Student: The target is an acetyltransferase from Alteromonadaceae: MIDIHIISAEQTLAIRQQVLWPSHDLAFCRVPEDDTGEHYGAYLNGKLIMVASLFTSGNEIRLRKFACLPEHQAKGYGSKMLNYMVEQQAGKPLTSFWFDARCSAIGFYQRLGFLVTSEVFDKHGVAYVKMAKAL

The starting minibinder is: SEEEAAELTREYQRRIDALKHLLRENRGDPAARRRLKRRIQALYMELFRRLIEITGSKREAEEQMAGSFPDQDYGP

This is the structural model for those sequences.
Amino acid sequence: MIDIHIISAEQTLAIRQQVLWPSHDLAFCRVPEDDTGEHYGAYLNGKLIMVASLFTSGNEIRLRKFACLPEHQAKGYGSKMLNYMVEQQAGKPLTSFWFDARCSAIGFYQRLGFLVTSEVFDKHGVAYVKMAKAL
Amino acid sequence: SEEEAAELTREYQRRIDALKHLLRENRGDPAARRRLKRRIQALYMELFRRLIEITGSKREAEEQMAGSFPDQDYGP
Repeated sequence: MIDIHIISAEQTLAIRQQVLWPSHDLAFCRVPEDDTGEHYGAYLNGKLIMVASLFTSGNEIRLRKFACLPEHQAKGYGSKMLNYMVEQQAGKPLTSFWFDARCSAIGFYQRLGFLVTSEVFDKHGVAYVKMAKAL
Repeated sequence: SEEEAAELTREYQRRIDALKHLLRENRGDPAARRRLKRRIQALYMELFRRLIEITGSKREAEEQMAGSFPDQDYGP
């Protein structure tokens, strides 16, 4: 059973560092837009195991820095987190929840109802697509 | 096993992060950047293949990959 709720930008840094930038310090892991972002944490038995950050621009909201500790991946927690975050946008003047996805992860997002909305593009040597869900 | 998948993911995360750091350090060297980008892609593909072997499930491997690398940003 995981507990998902809003956390501060500061609270995301340890997981961002461990998962995304293990060779960098915590200060490096801040995103410039963090002060205006909506940040989520998932807790298992009181331990923070997964974070994600949402950034609104116009009528769209973008997921960035979705990161889960490796020992807690592939257990359905990511699905619960994404569904929770989408649900939290209800009633807001938003039309799209979107992100860039590695092609190796498209199947995971498609099973959650996200659609591929772009051609494949190269991002620093890695194949990506944009994926989105209408709000 | 789950422990094997997690350990493998952590190993590759460290290797990929080191290459991403080098990519930023080599902004003025296009040839070096191309080599680094190819190596990063190779590591991602290698990890995905090995996760499928360990878990026996493409579905689980896809979820493992998604939990660590949801977008292409290499830094703030």

Where do they meet?

Tutor: Binder helix 1 lies along target V19–H24, P70 and E71, and helix 2 faces R102 and V126. Helix 3 meets target Q73–G76 and G107–R111, and the following loop reaches F66 and the basic R64 and K123. All structures and binding effects here are a model's estimates, not measurements.

Student: Each round builds on the best design so far. Does A66→Y impair predicted binding?

Tutor: Yes, it does. This helix 3 alanine rests against target F108 and Y109, and with tyrosine the binder cannot be placed reliably. The ring probably lacks room.

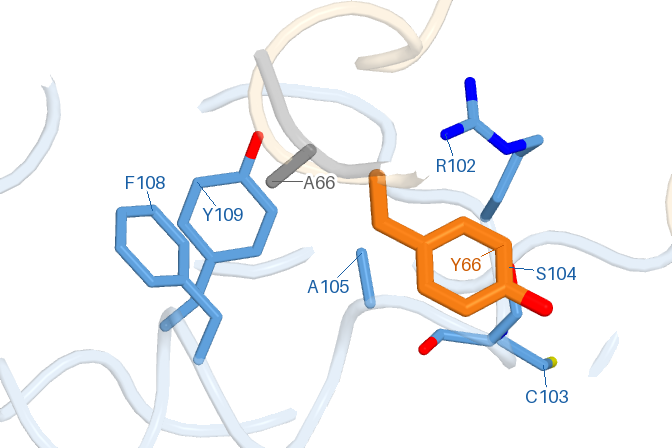
A66→Y overlaid on the earlier pose near target F108 and Y109, with the old side chain gray, the new orange and target residues blue. Only one of the repeated predictions is pictured each time, with dashes for its possible hydrogen bonds; some don't hold up in repeat predictions, and the text doesn't count them.

Student: In what direction, if any, would R24→A with Y44→A move binding?

Tutor: It is predicted to stay put. In helix 1, residue 24 loses a hydrogen bond to target H24 and contact with F28. In helix 2, residue 44 leaves target R102 but still touches V126. Neither large side chain seems essential, though both are retained.

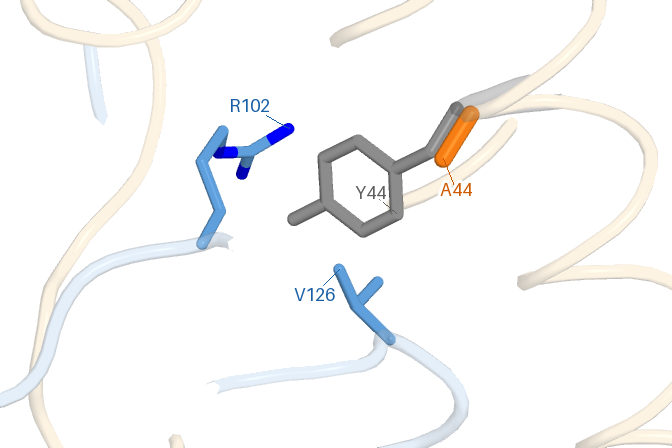
Y44→A beside target R102 and V126.

Student: Can you tell me whether Q72→F with Y74→F damages the interface?

Tutor: Predicted binding holds. In the loop, Q72 only grazes the target, whereas F72 lies against V126 and Y128, with a backbone hydrogen bond to the latter. Either ring at 74 meets target H124. The added contacts bring no clear benefit, so the pair is dropped.

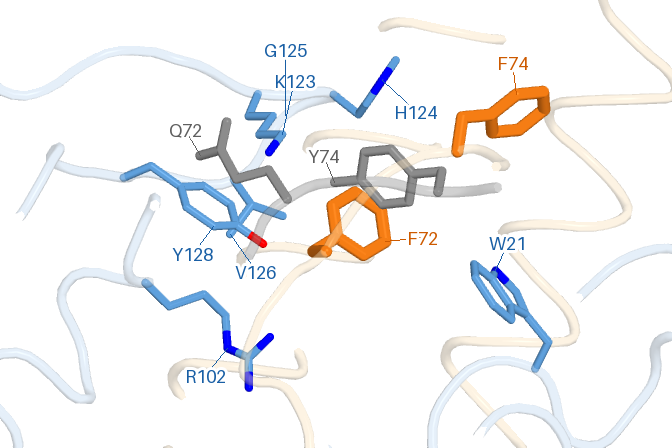
Q72→F and Y74→F near target H124, V126 and Y128.

Student: Would you call the binder stronger or weaker with E63→L?

Tutor: Much weaker, as modelled. From helix 3, E63 touches target A74 and F108 and hydrogen-bonds to the backbone of K75 and G76. Leucine's side chain cannot make those bonds, which may be why no dependable pose emerges.

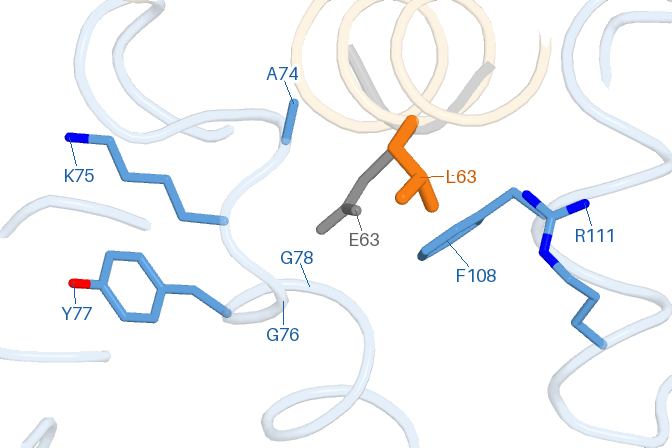
E63→L overlaid on the earlier pose near target K75, G76 and F108.

Student: Does combining E2→D, Q64→I and P76→R weaken binding?

Tutor: No, it strengthens predicted binding, and all three carry forward. Shortening residue 2 in helix 1 costs a salt bridge to target K75. In helix 3, residue 64 trades hydrogen bonds to target P70 and Q73 for packing against Q73 and A74. At the binder's tip, arginine reaches target F28 and P32, where proline has no lasting contact. No single mutation can take the credit.

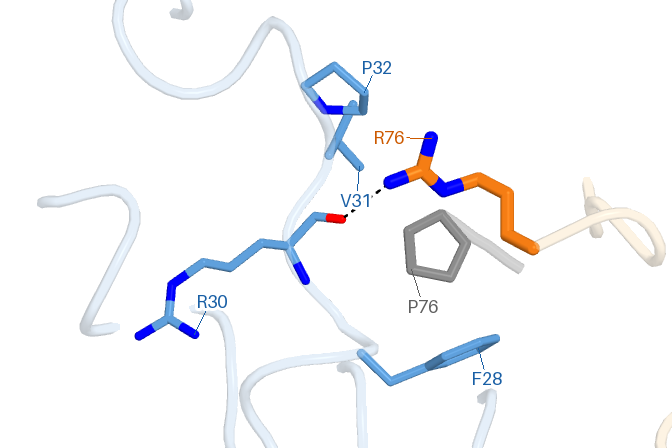
P76→R near target F28 and P32, with the old binder overlaid on the new pose.

Student: Is binding gained or reduced with Q13→A?

Tutor: Neither; the prediction is about the same. This helix 1 glutamine touches target V19 and hydrogen-bonds to its backbone, while alanine hardly reaches it. That bond looks dispensable, but Q13 stays.

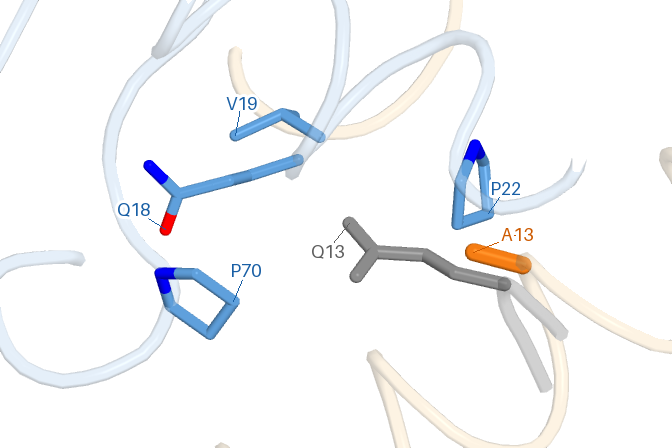
Q13→A beside target V19 and P22.

Student: Does E60→K impair binding?

Tutor: No, it improves computed binding and is kept. Both side chains touch target A74 from helix 3, so the contacts don't explain the gain.

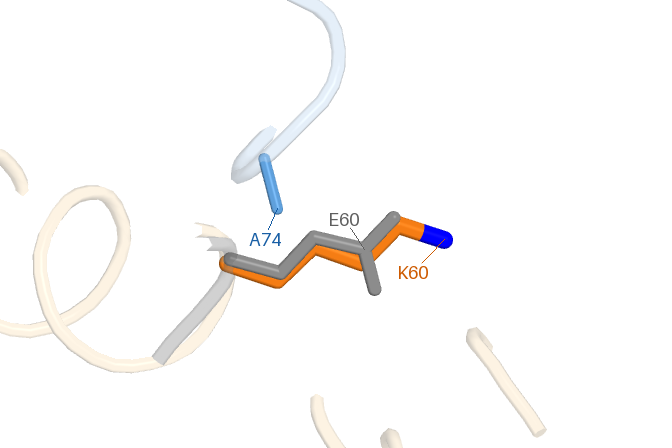
E60→K beside target A74.

Student: Which way, if any, would S68→L move binding?

Tutor: Sharply downward, in the prediction. The loop serine's hydrogen bond to target Q73 gives way to simple packing. Leucine may be too bulky where the chain leaves helix 3.

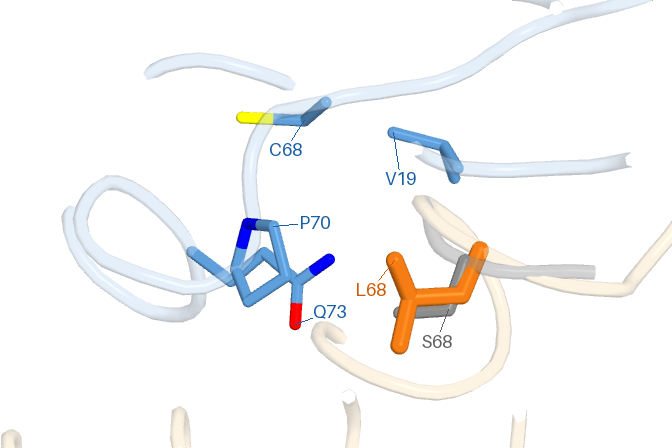
S68→L near target C68 and Q73.

Student: Can you say whether E62→K with R76→Y damages the interface?

Tutor: Yes, predicted binding suffers badly. Beforehand, E62 in helix 3 forms a salt bridge with target R111, and binder R76 touches target F28; afterward, the pose is uncertain. Lysine could repel R111, but this round cannot separate the two mutations.

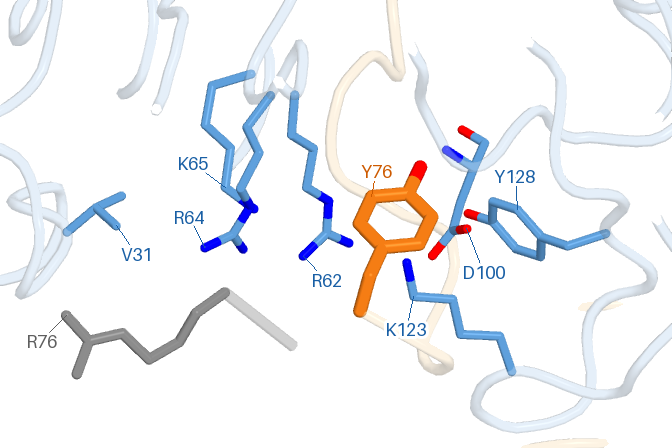
R76→Y overlaid on the earlier pose near target R62, R64 and K65.

Student: Would Q41→W make a stronger or weaker binder?

Tutor: A much weaker one is predicted. Q41 in helix 2 only brushes target G125, V126 and A127, while tryptophan presses against the last two. Its bulk may disturb how the helix sits.

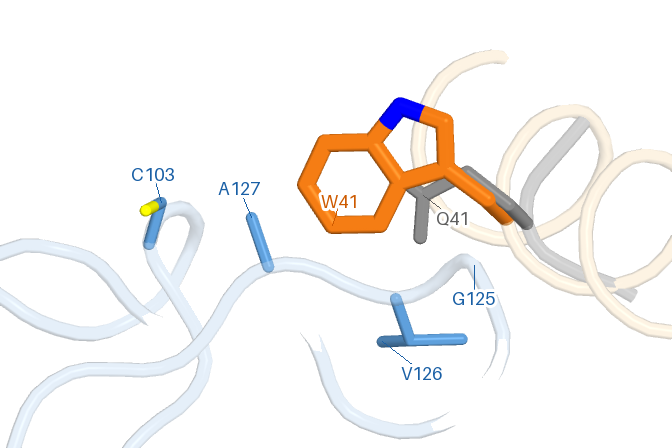
Q41→W beside target G125, V126 and A127.

Student: Does A6→M weaken binding?

Tutor: Yes, in the model it does. Either residue touches target P70 and E71 from helix 1, but farther away, binder D71 loses a salt bridge to target R64 and binder Y74 gains contact with target W21. The longer side chain perhaps shifts the binder.

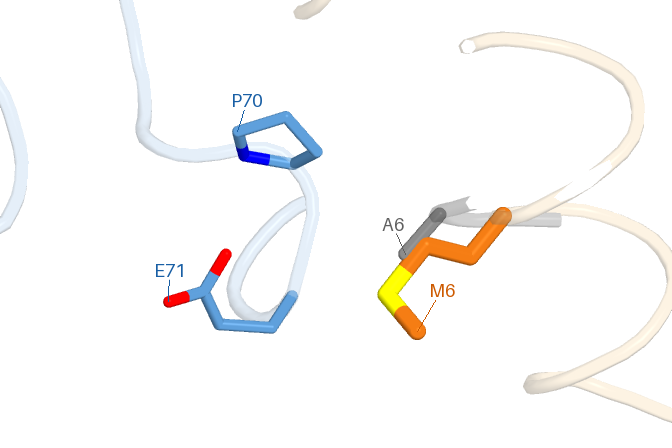
A6→M beside target P70 and E71.

Student: Is binding gained or reduced with Y44→E?

Tutor: Gained, by a large predicted margin, and E44 joins the best design so far. Like tyrosine, glutamate touches target R102 and V126, but it adds a salt bridge to R102 and a hydrogen bond to S104. Since alanine here, alongside R24→A, changes little, those polar bonds probably matter more than removing the ring.

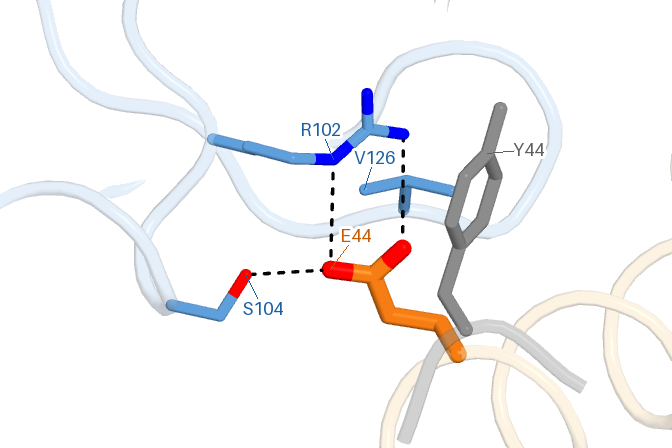
Y44→E beside target R102, S104 and V126.

Student: Does A66→K impair binding?

Tutor: Yes, predicted binding is severely impaired. Alanine's fit against target F108 and Y109 gives way to an unreliable pose. As with tyrosine, size is the likely problem, and burying a charge could add to it.

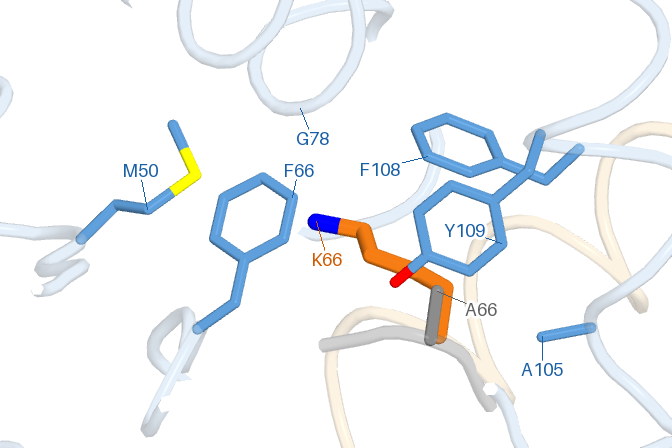
A66→K near target F66, F108 and Y109.

Student: In what direction would K60→M with F69→M move binding?

Tutor: Upward, by prediction, and both are kept. Residue 60 now scarcely reaches target A74. In the loop, F69 leans on target R102, whereas M69 settles among L63, R64, F66 and F99 and forms a backbone-to-backbone hydrogen bond with F66. Binder S68 also switches its hydrogen bonding from target Q73 to R102. Flexible methionine plausibly fits where a ring cannot, though neither mutation is tested alone.

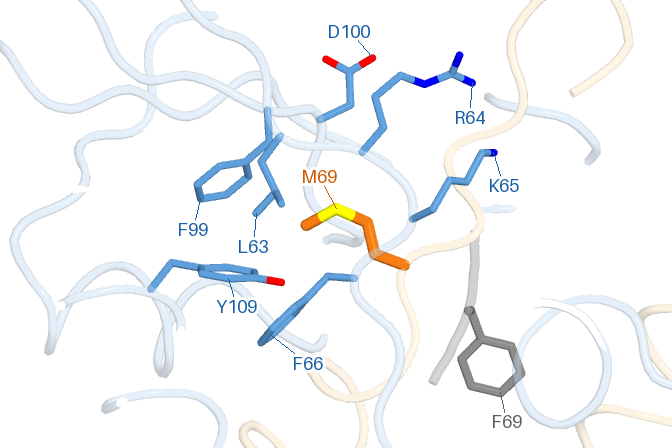
F69→M near target L63, F66 and F99, with the old binder overlaid on the new pose.

Student: Could you tell me whether E63→Q damages the interface?

Tutor: Yes, binding is expected to suffer greatly. Glutamine still touches target A74 and F108 but loses the hydrogen bonds to the K75 and G76 backbone. Together with the leucine result, this suggests a need for a carboxylate, a good partner for backbone NH groups.

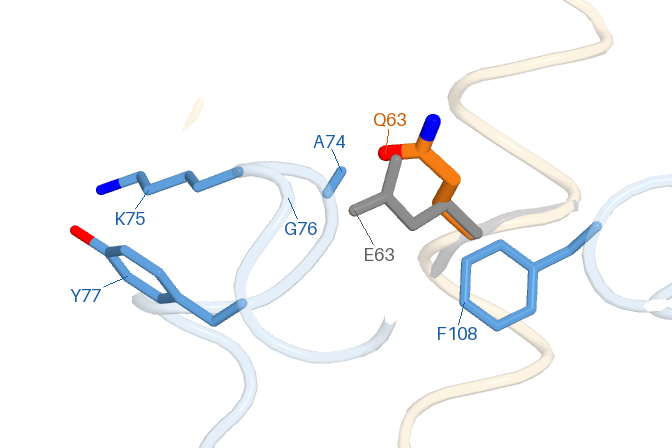
E63→Q beside target A74, K75, G76 and F108.

Student: With T9→Y and M69→W, would you call the binder stronger or weaker?

Tutor: Far weaker, as computed. Residue 9 in helix 1 keeps touching target P70, but tryptophan abandons methionine's pocket and backbone bond to lie against target R102, as phenylalanine does. That seems the likelier cause, although T9→Y may contribute.

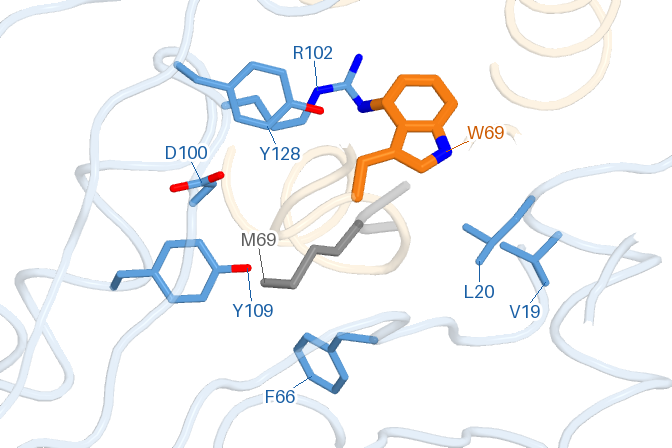
M69→W near target F66 and R102.

Student: Does Q13→V weaken binding?

Tutor: No, predicted binding looks unaffected, and Q13 remains. In the best design so far, it hydrogen-bonds to the backbone of target L20 and touches P22. Valine keeps only the P22 contact, again suggesting the bond matters little.

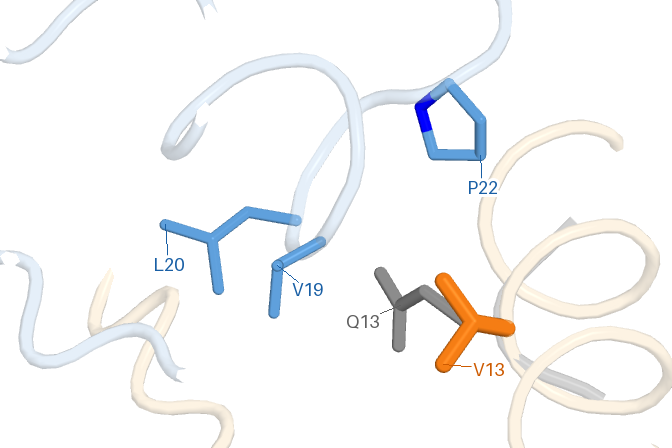
Q13→V beside target V19, L20 and P22.

Student: Which design is best overall?

Tutor: The one carrying E2→D, Y44→E, E60→M, Q64→I, F69→M and P76→R, predicted to bind far better than the start: SDEEAAELTREYQRRIDALKHLLRENRGDPAARRRLKRRIQALEMELFRRLIEITGSKRMAEEIMAGSMPDQDYGR

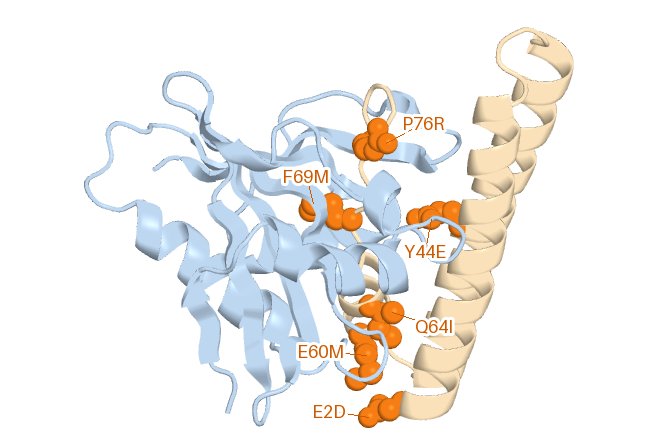
The final complex, with the target pale blue, the binder pale orange and side chains that differ from the start as orange spheres.

Student: What does this target want from a binder?

Tutor: The predictions favor glutamate at binder position 63, for the backbone of target K75 and G76, and at 44, for target R102 and S104. They also favor a small residue at 66, against target F108 and Y109. With less certainty, because the mutations come in groups, they support methionine at 69 in the pocket by target F66 and F99, isoleucine at 64, arginine at 76 and glutamate at 62 facing target R111.

Binder position 13 looks tolerant, and 60 seems better without its glutamate. The predictions disfavor bulk at binder positions 6, 41, 66 and 68, probably rings at 69, and even a close neutral substitute for E63.